Student: An arginine on a strand of the target, small nuclear ribonucleoprotein E, stands out at this site, near acidic and hydrophobic residues. How does a nanobody fit such a mixed surface?

The target is: MTGRGGGGGGGRRVLLPPINMIFKLLQTNSTVSIWLYEQIAIRIEGKIRGFDEFMNLVIDDAIEVGQVTKTNETETRRPLGRILLKGDNVSLIQSLSG

The starting nanobody is: QVQLVESGGGLVRTGGSLRLSCAASGSNLDVLEKKWYRQAPGLQREWIATILRSGRVFYASSVEGRFTGSRENEETVYLYLNNLEPEDTAVYYCEVLDMTNVRDYWGQGTQVTVSS

Backbone model:
């Protein structure tokens, strides 16, 4: 469906992080939370070690973070070490730096 | 078996130029990116540049504008070092990040020495 407010048939809003932002997160050694496509029970936290234009990511110090649910009242954290996330499984990259 | 060889280092005077090369090969190697690092005596290893599969290059601020990375082909990248200063003296390393085995591969390094 074309956009509202006059954003005609060719209109687009890029919701994916631009590659420059991923590079900046890597350069600043930021801790990120990575949201997975069609998987809401867990997220991956860690530091981006490498990437490409398809959002394939190598994550250092990766932690599997189990989300709080009705049946699980506390978040869980399981160390994973270094992992590869294929770009088609990555829906969002969020900086957790503070 | 992965083989990764840096070359092109040497002794140059301040203001000089060098071209470093990094050749990486091996069966089942699926390279995500190639990176250049350097390490001066007594200092920590410093990231210099990242060269993506597409040929796009990211640079550390300390070398941006003076160093240029490029991709020659699937196996080989270059780093052109221009306007060299004595503080650029270091062993320069290439790192390959491989998706097949999810690990880093490093060469032995190539020495760059810049005299005043």
């Amino acid at each position: 469906m074309t956009g509202r407010g006059g954003g005609g048939g060719g209109g687009r809003r890029v919701l994916l992080p631009p590659i420059n932002m991923i590079f900046k997160l890597l350069q600043t050694n930021s801790t990120v939370s990575i949201w997975l496509y069609e998987q809401i029970a867990i997220r991956i936290e860690g530091k981006i070690r490498g990437f490409d234009e398809f959002m394939n990511l190598v994550i250092d110090d990766a932690i599997e973070v189990g989300q709080v649910t009705k049946t699980n009242e506390t978040e869980t954290r399981r160390p994973l070490g270094r992992i590869l996330l294929k770009g088609d499984n990555v829906s969002l990259i969020q900086s957790l730096s503070g | 078996q992965v083989q990764l060889v840096e070359s092109g280092g040497g002794l140059v005077r301040t203001g000089g130029s060098l071209r470093l090369s990094c050749a990486a090969s091996g069966s089942n190697l699926d390279v995500l990116e190639k990176k250049w690092y350097r390490q001066a005596p007594g200092l920590q290893r410093e990231w210099i540049a990242t060269i993506l599969r597409s040929g796009r290059v990211f640079y550390a601020s300390s070398v941006e504008g003076r160093f240029t990375g490029s991709r020659e082909n699937e196996e080989t990248v270059y780093l052109y070092l221009n306007n060299l200063e004595p503080e650029d003296t270091a062993v320069y390393y290439c790192e390959v990040l491989d998706m097949t085995n999810v690990r880093d591969y490093w060469g032995q390094g190539t020495q760059v020495t810049v005299s005043s």

Tutor: That arginine is the target's R49. Every structure and every change in binding here comes from computation, not experiment. Numbering is sequential along each chain, with no antibody scheme. Each design is compared with the incumbent, the best so far.

Student: What does L52Y do in the binder's CDR2?

Tutor: Predicted affinity decreases. The leucine rests against the target's F51 and E53, whereas the tyrosine design has no reliable pose. A larger, polar-tipped ring may not fit there.

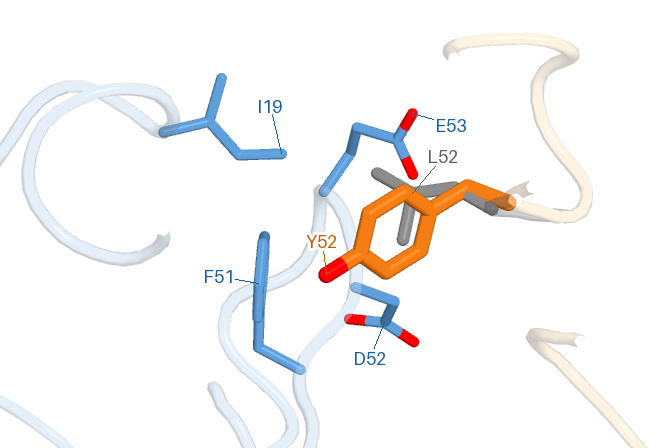
Binder L52Y overlaid on the earlier pose near target F51 and E53, with the old side chain gray, the new orange and the target blue. Dashes in these pictures mark polar contacts in a single prediction; the text follows the consensus of the predictions, so the two can differ.

Student: And L32Y, in CDR1?

Tutor: It ranks worse than the start. Binder L32 lies across the target's G50, F51 and D52. Tyrosine yields no trustworthy placement, perhaps because it crowds that stretch of strand.

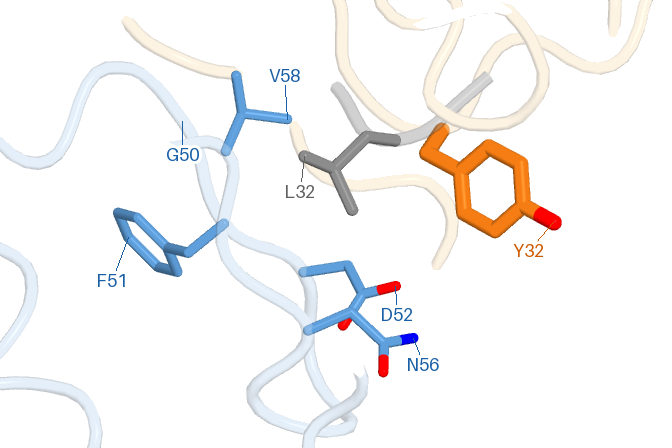
Binder L32Y beside target G50, F51 and D52.

Student: What about L52F/Y59W/L97G?

Tutor: Predicted binding is sharply reduced, and the pose is uncertain. Binder L52 gives way to a ring, while glycine removes the CDR3 leucine that covers target R49, G50 and V58. Binder Y59 has no lasting contact to lose. This design alone cannot apportion the blame.

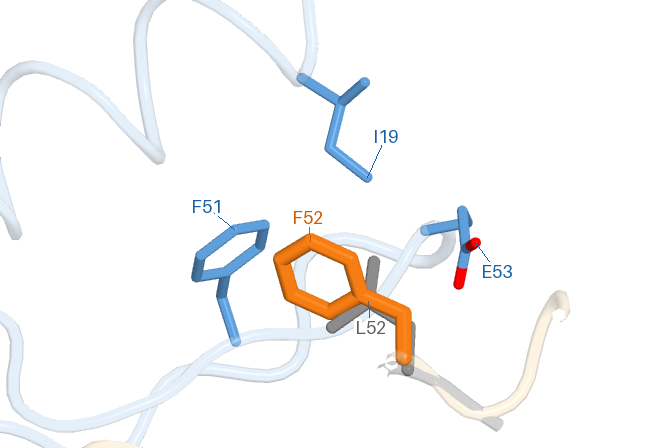
Binder L52F overlaid on the earlier pose near target I19, F51 and E53.

Student: How does L52S/F58L/R103K fare?

Tutor: It scores far below the start, with no dependable pose. Serine shrinks binder L52, and leucine replaces the CDR2 ring that meets F23 on the target's helix. Binder R103 only grazes target R82 and lysine keeps its charge, so lost hydrophobic packing is the likelier cause.

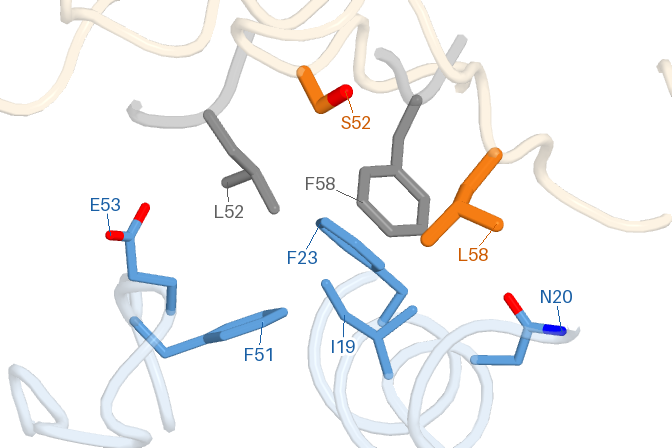
Binder F58L and L52S near target F23, F51 and E53.

Student: What happens with R53Y/E95D/D104N?

Tutor: Predicted affinity decreases steeply. Binder R53 forms a salt bridge with target D52, binder E95 with target R49, and binder D104 with target R49 and R82. The mutations neutralize R53 and D104 and shorten E95. No convincing pose remains, which suggests these charge pairs matter, at least collectively.

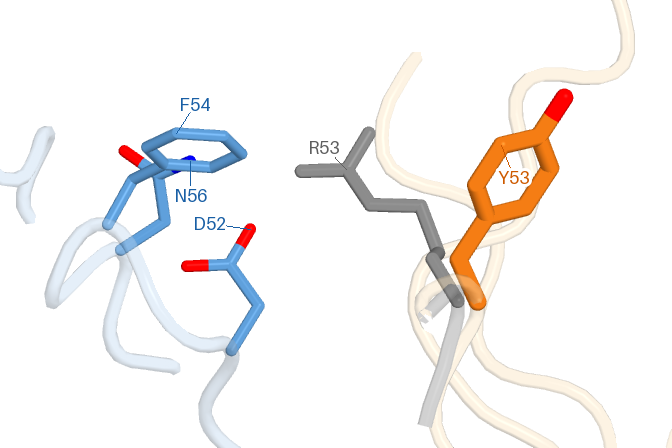
Binder R53Y overlaid on the earlier pose near target D52, F54 and N56.

Student: And R53H/S54Y/F58Y, all in CDR2?

Tutor: The design ranks far worse and cannot be placed reliably. Histidine is shorter than arginine and mostly neutral, a poor partner for target D52. Binder S54, which hydrogen-bonds to target E53, becomes bulky, and the ring against target F23 gains a hydroxyl. Any of these could contribute.

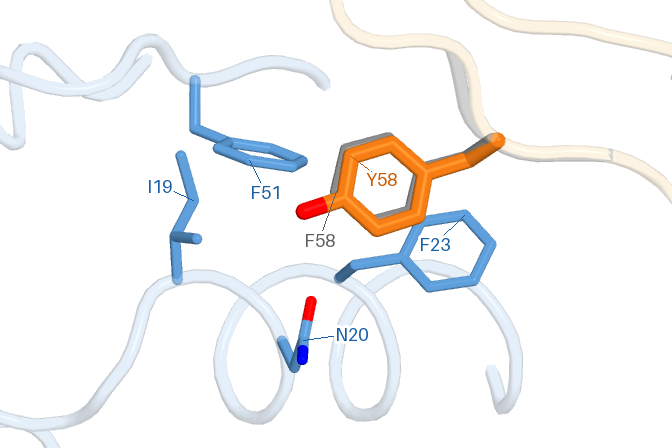
Binder F58Y overlaid on the earlier pose near target N20 and F23.

Student: What does K35L/S54T/F58P give?

Tutor: It is predicted to destabilize the complex greatly, leaving the pose unresolved. Binder K35, in CDR1, sits near the like charge of target R49 but also hydrogen-bonds to its backbone. Leucine can do neither. Threonine keeps a hydroxyl at binder position 54, while proline removes the ring facing target F23 and may distort the binder's backbone.

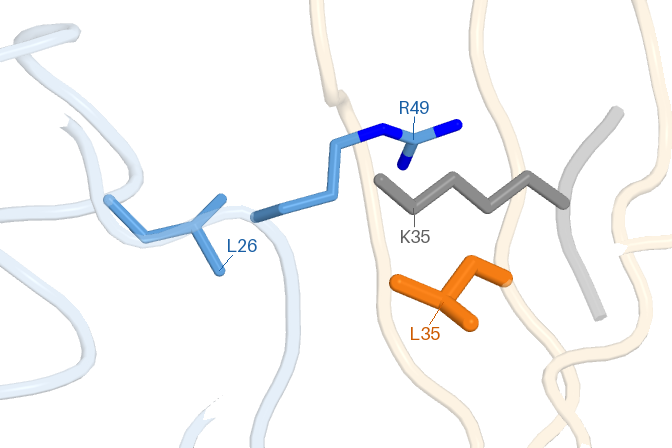
Binder K35L near target L26 and R49.

Student: What about L97G by itself?

Tutor: Predicted binding is heavily reduced, with no credible pose. Glycine has no side chain to cover target R49, G50 and V58, and it may loosen CDR3 too. This mutation alone could account for the drop with L52F/Y59W/L97G, though that doesn't clear the other two.

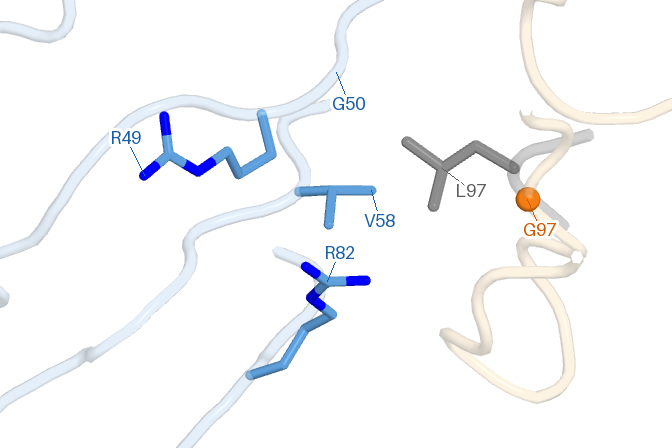
Binder L97G near target R49, G50 and V58.

Student: And F58I alone?

Tutor: It scores far below the start, and its placement is doubtful. Isoleucine stays hydrophobic but lacks the flat face that binder F58 presents to target F23. The site seems to favor phenylalanine specifically, since designs with leucine, tyrosine or proline here also fall, albeit alongside other mutations.

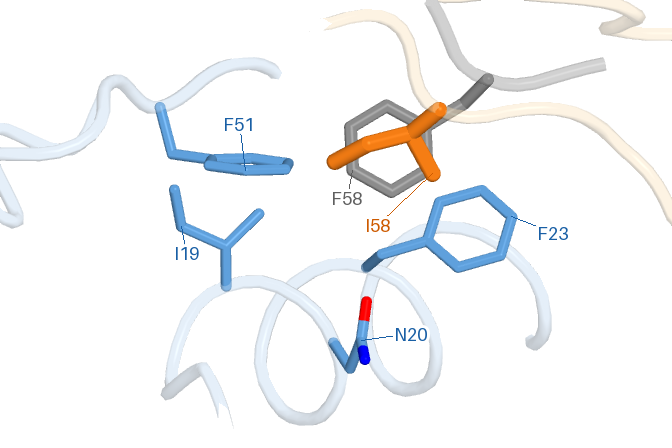
Binder F58I near target N20 and F23.

Student: How about L32N/M99H/V102Y?

Tutor: Predicted affinity decreases a great deal, and no firm pose emerges. Binder L32 turns polar. In CDR3, M99 lies against target N56 and L84, and V102 nestles among target V58, R82, I83 and L84. Tyrosine may overfill the valine's space, but the three effects cannot be separated.

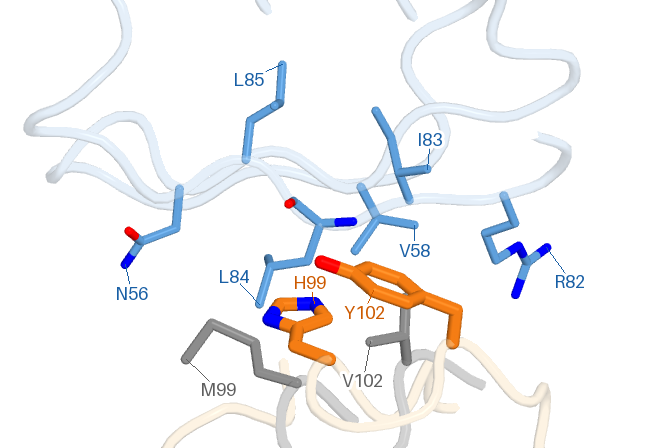
Binder V102Y and M99H overlaid on the earlier pose near target N56, V58, R82 and L84.

Student: What comes of F58L/D104R?

Tutor: It ranks far worse, again without a reliable pose. Arginine puts a positive charge where binder D104 pairs with target R49 and R82, so repulsion is plausible. The ring against target F23 disappears too, which might be enough in itself.

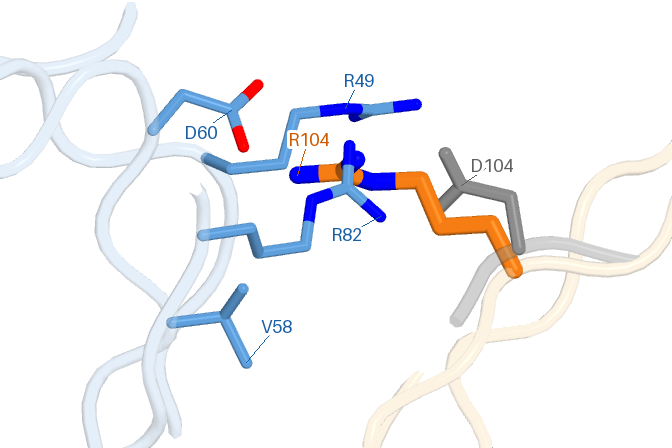
Binder D104R overlaid on the earlier pose near target R49 and R82.

Student: What does L32V do?

Tutor: Predicted binding is reduced, so the start remains the incumbent. The pose is uncertain, but valine may be too short to span target G50, F51 and D52. As the larger tyrosine also loses ground, leucine's size and shape appear to suit this spot.

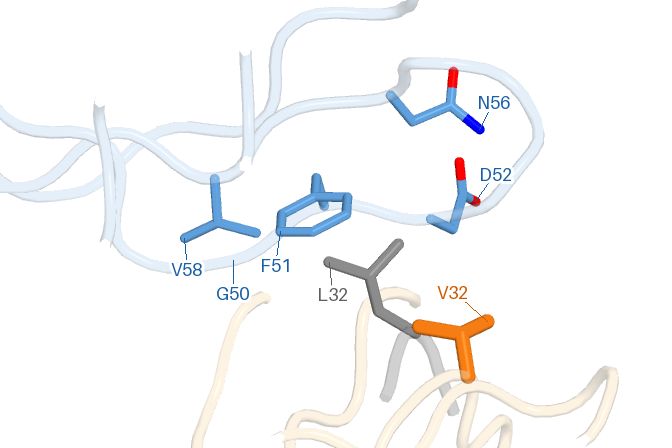
Binder L32V beside target G50, F51 and D52.

Student: And next door, E33L?

Tutor: Predicted affinity increases, making this the incumbent. The glutamate only brushes target R49, G50 and F51, whereas leucine settles against G50. Glycine leaves the strand's surface open, and a nonpolar side chain can probably cover it without the cost of stripping water from a charge.

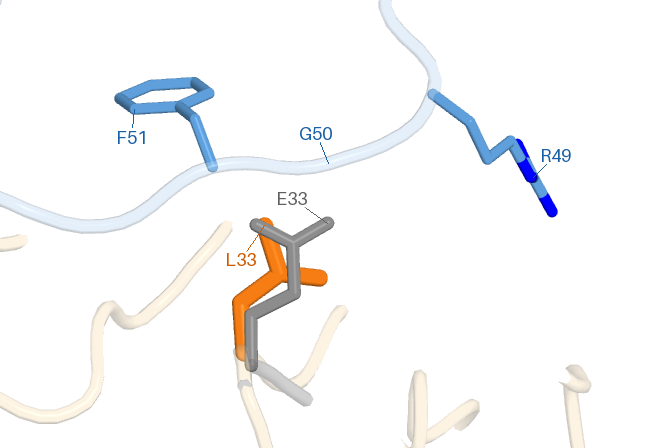
Binder E33L near target R49, G50 and F51.

Student: With E33L in place, what does S54H/M99E do?

Tutor: It scores far above the incumbent and replaces it. Binder S54 offers a hydrogen bond to target E53; histidine has a backbone hydrogen bond with E53 and also leans on E53 and F54 of that loop. Binder R53 and G55 gain backbone hydrogen bonds with target E53, and binder L52 reaches target D52, though binder L32 slips off target G50.

At binder position 99, glutamate gives up methionine's contact with target N56, keeps L84 and forms a salt bridge with K86, despite the like charge of target D52 nearby. Both the closer loop fit and the new charge pair may help, but neither mutation appears alone.

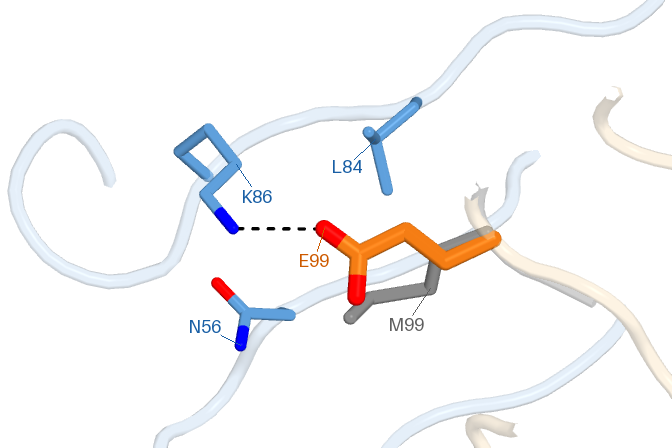
Binder M99E near target N56, L84 and K86.

Student: What about D98N, in CDR3?

Tutor: Predicted binding is essentially unchanged, and the mutation is not kept. Neither aspartate nor asparagine holds a steady contact with the target, so this charge seems to matter little. Elsewhere, target G50 regains binder L32 and loses binder L97.

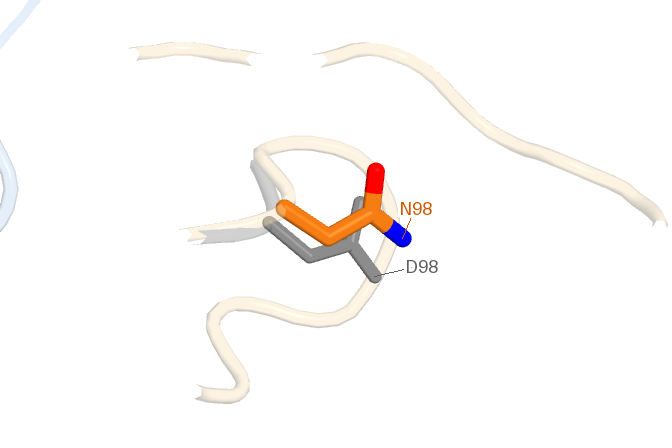
Binder D98N, with no target residue close enough to draw.

Student: And L97F/E99L?

Tutor: The pair is predicted to destabilize the complex severely, and the pose becomes unreliable. Leucine cannot keep binder E99's salt bridge with target K86, and phenylalanine may be too bulky against target R49, G50 and V58. Either could be responsible, so the incumbent stays.

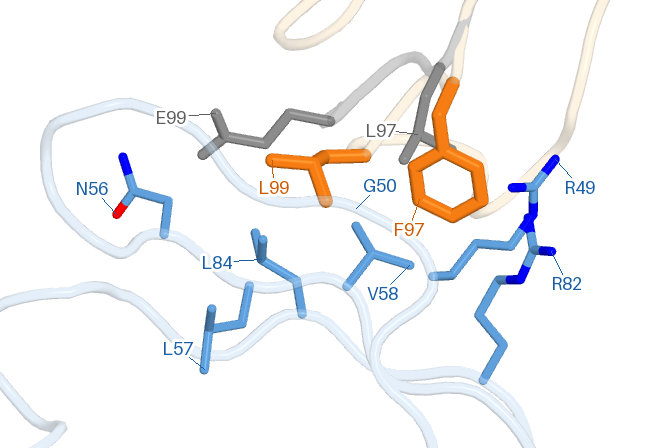
Binder L97F and E99L overlaid on the earlier pose near target R49, V58 and L84.

Student: What does L33M/K34W/H54M do?

Tutor: It ranks better and becomes the incumbent. Binder M33 keeps target G50 and extends to L26 on the helix, as a longer, flexible side chain can. Binder M54 retains histidine's contacts with target E53 and F54, so a ring seems unnecessary there. Neither lysine nor tryptophan at binder position 34 steadily touches the target, so contacts don't explain any effect it has. Binder L32 also regains target G50, and binder R53 now lies against target F54. The credit belongs to the set.

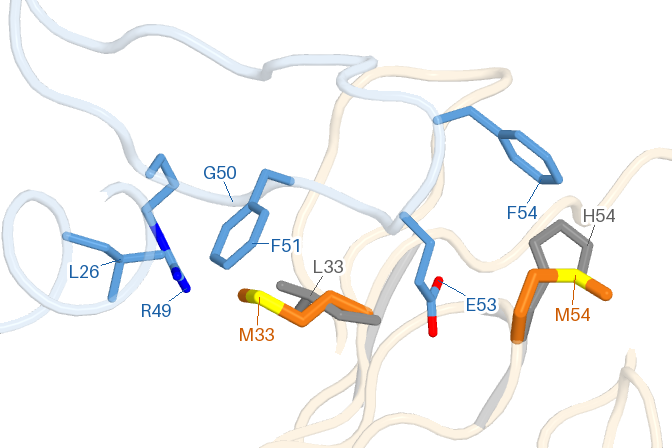
Binder H54M and L33M near target L26, G50, E53 and F54.

Student: Which design is best overall, then?

Tutor: That one. It carries E33M/K34W/S54M/M99E relative to the start, scores far above it, and has a confidently predicted interface.

Its sequence is: QVQLVESGGGLVRTGGSLRLSCAASGSNLDVLMWKWYRQAPGLQREWIATILRMGRVFYASSVEGRFTGSRENEETVYLYLNNLEPEDTAVYYCEVLDETNVRDYWGQGTQVTVSS

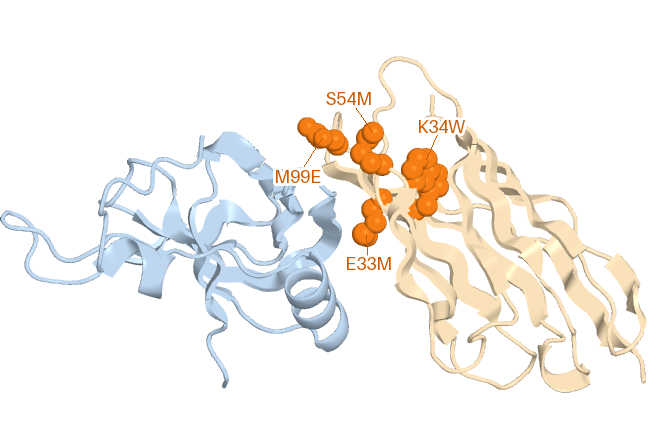
The whole final complex, target pale blue and binder pale orange, with side chains that differ from the start as orange spheres.

Student: So what does this target want from a binder?

Tutor: The predictions favor a well-fitted hydrophobic center: binder F58 against target F23, and leucines at binder positions 32, 52 and 97 along target R49 to E53 and V58. Single mutations support each of these. They also favor leucine or methionine at binder position 33, over target G50.

Around that center, with evidence only from combined mutations, they favor complementary charges: binder E95 and D104 for target R49, D104 also for target R82, binder R53 for target D52, and binder E99 for target K86. The best designs keep a compact valine at binder position 102 and have histidine or methionine at 54, against target E53 and F54, with backbone hydrogen bonds along that loop.

The predictions argue against swapping the central leucines for rings or smaller residues, replacing binder F58, and neutralizing or reversing the acids that face the target's arginines.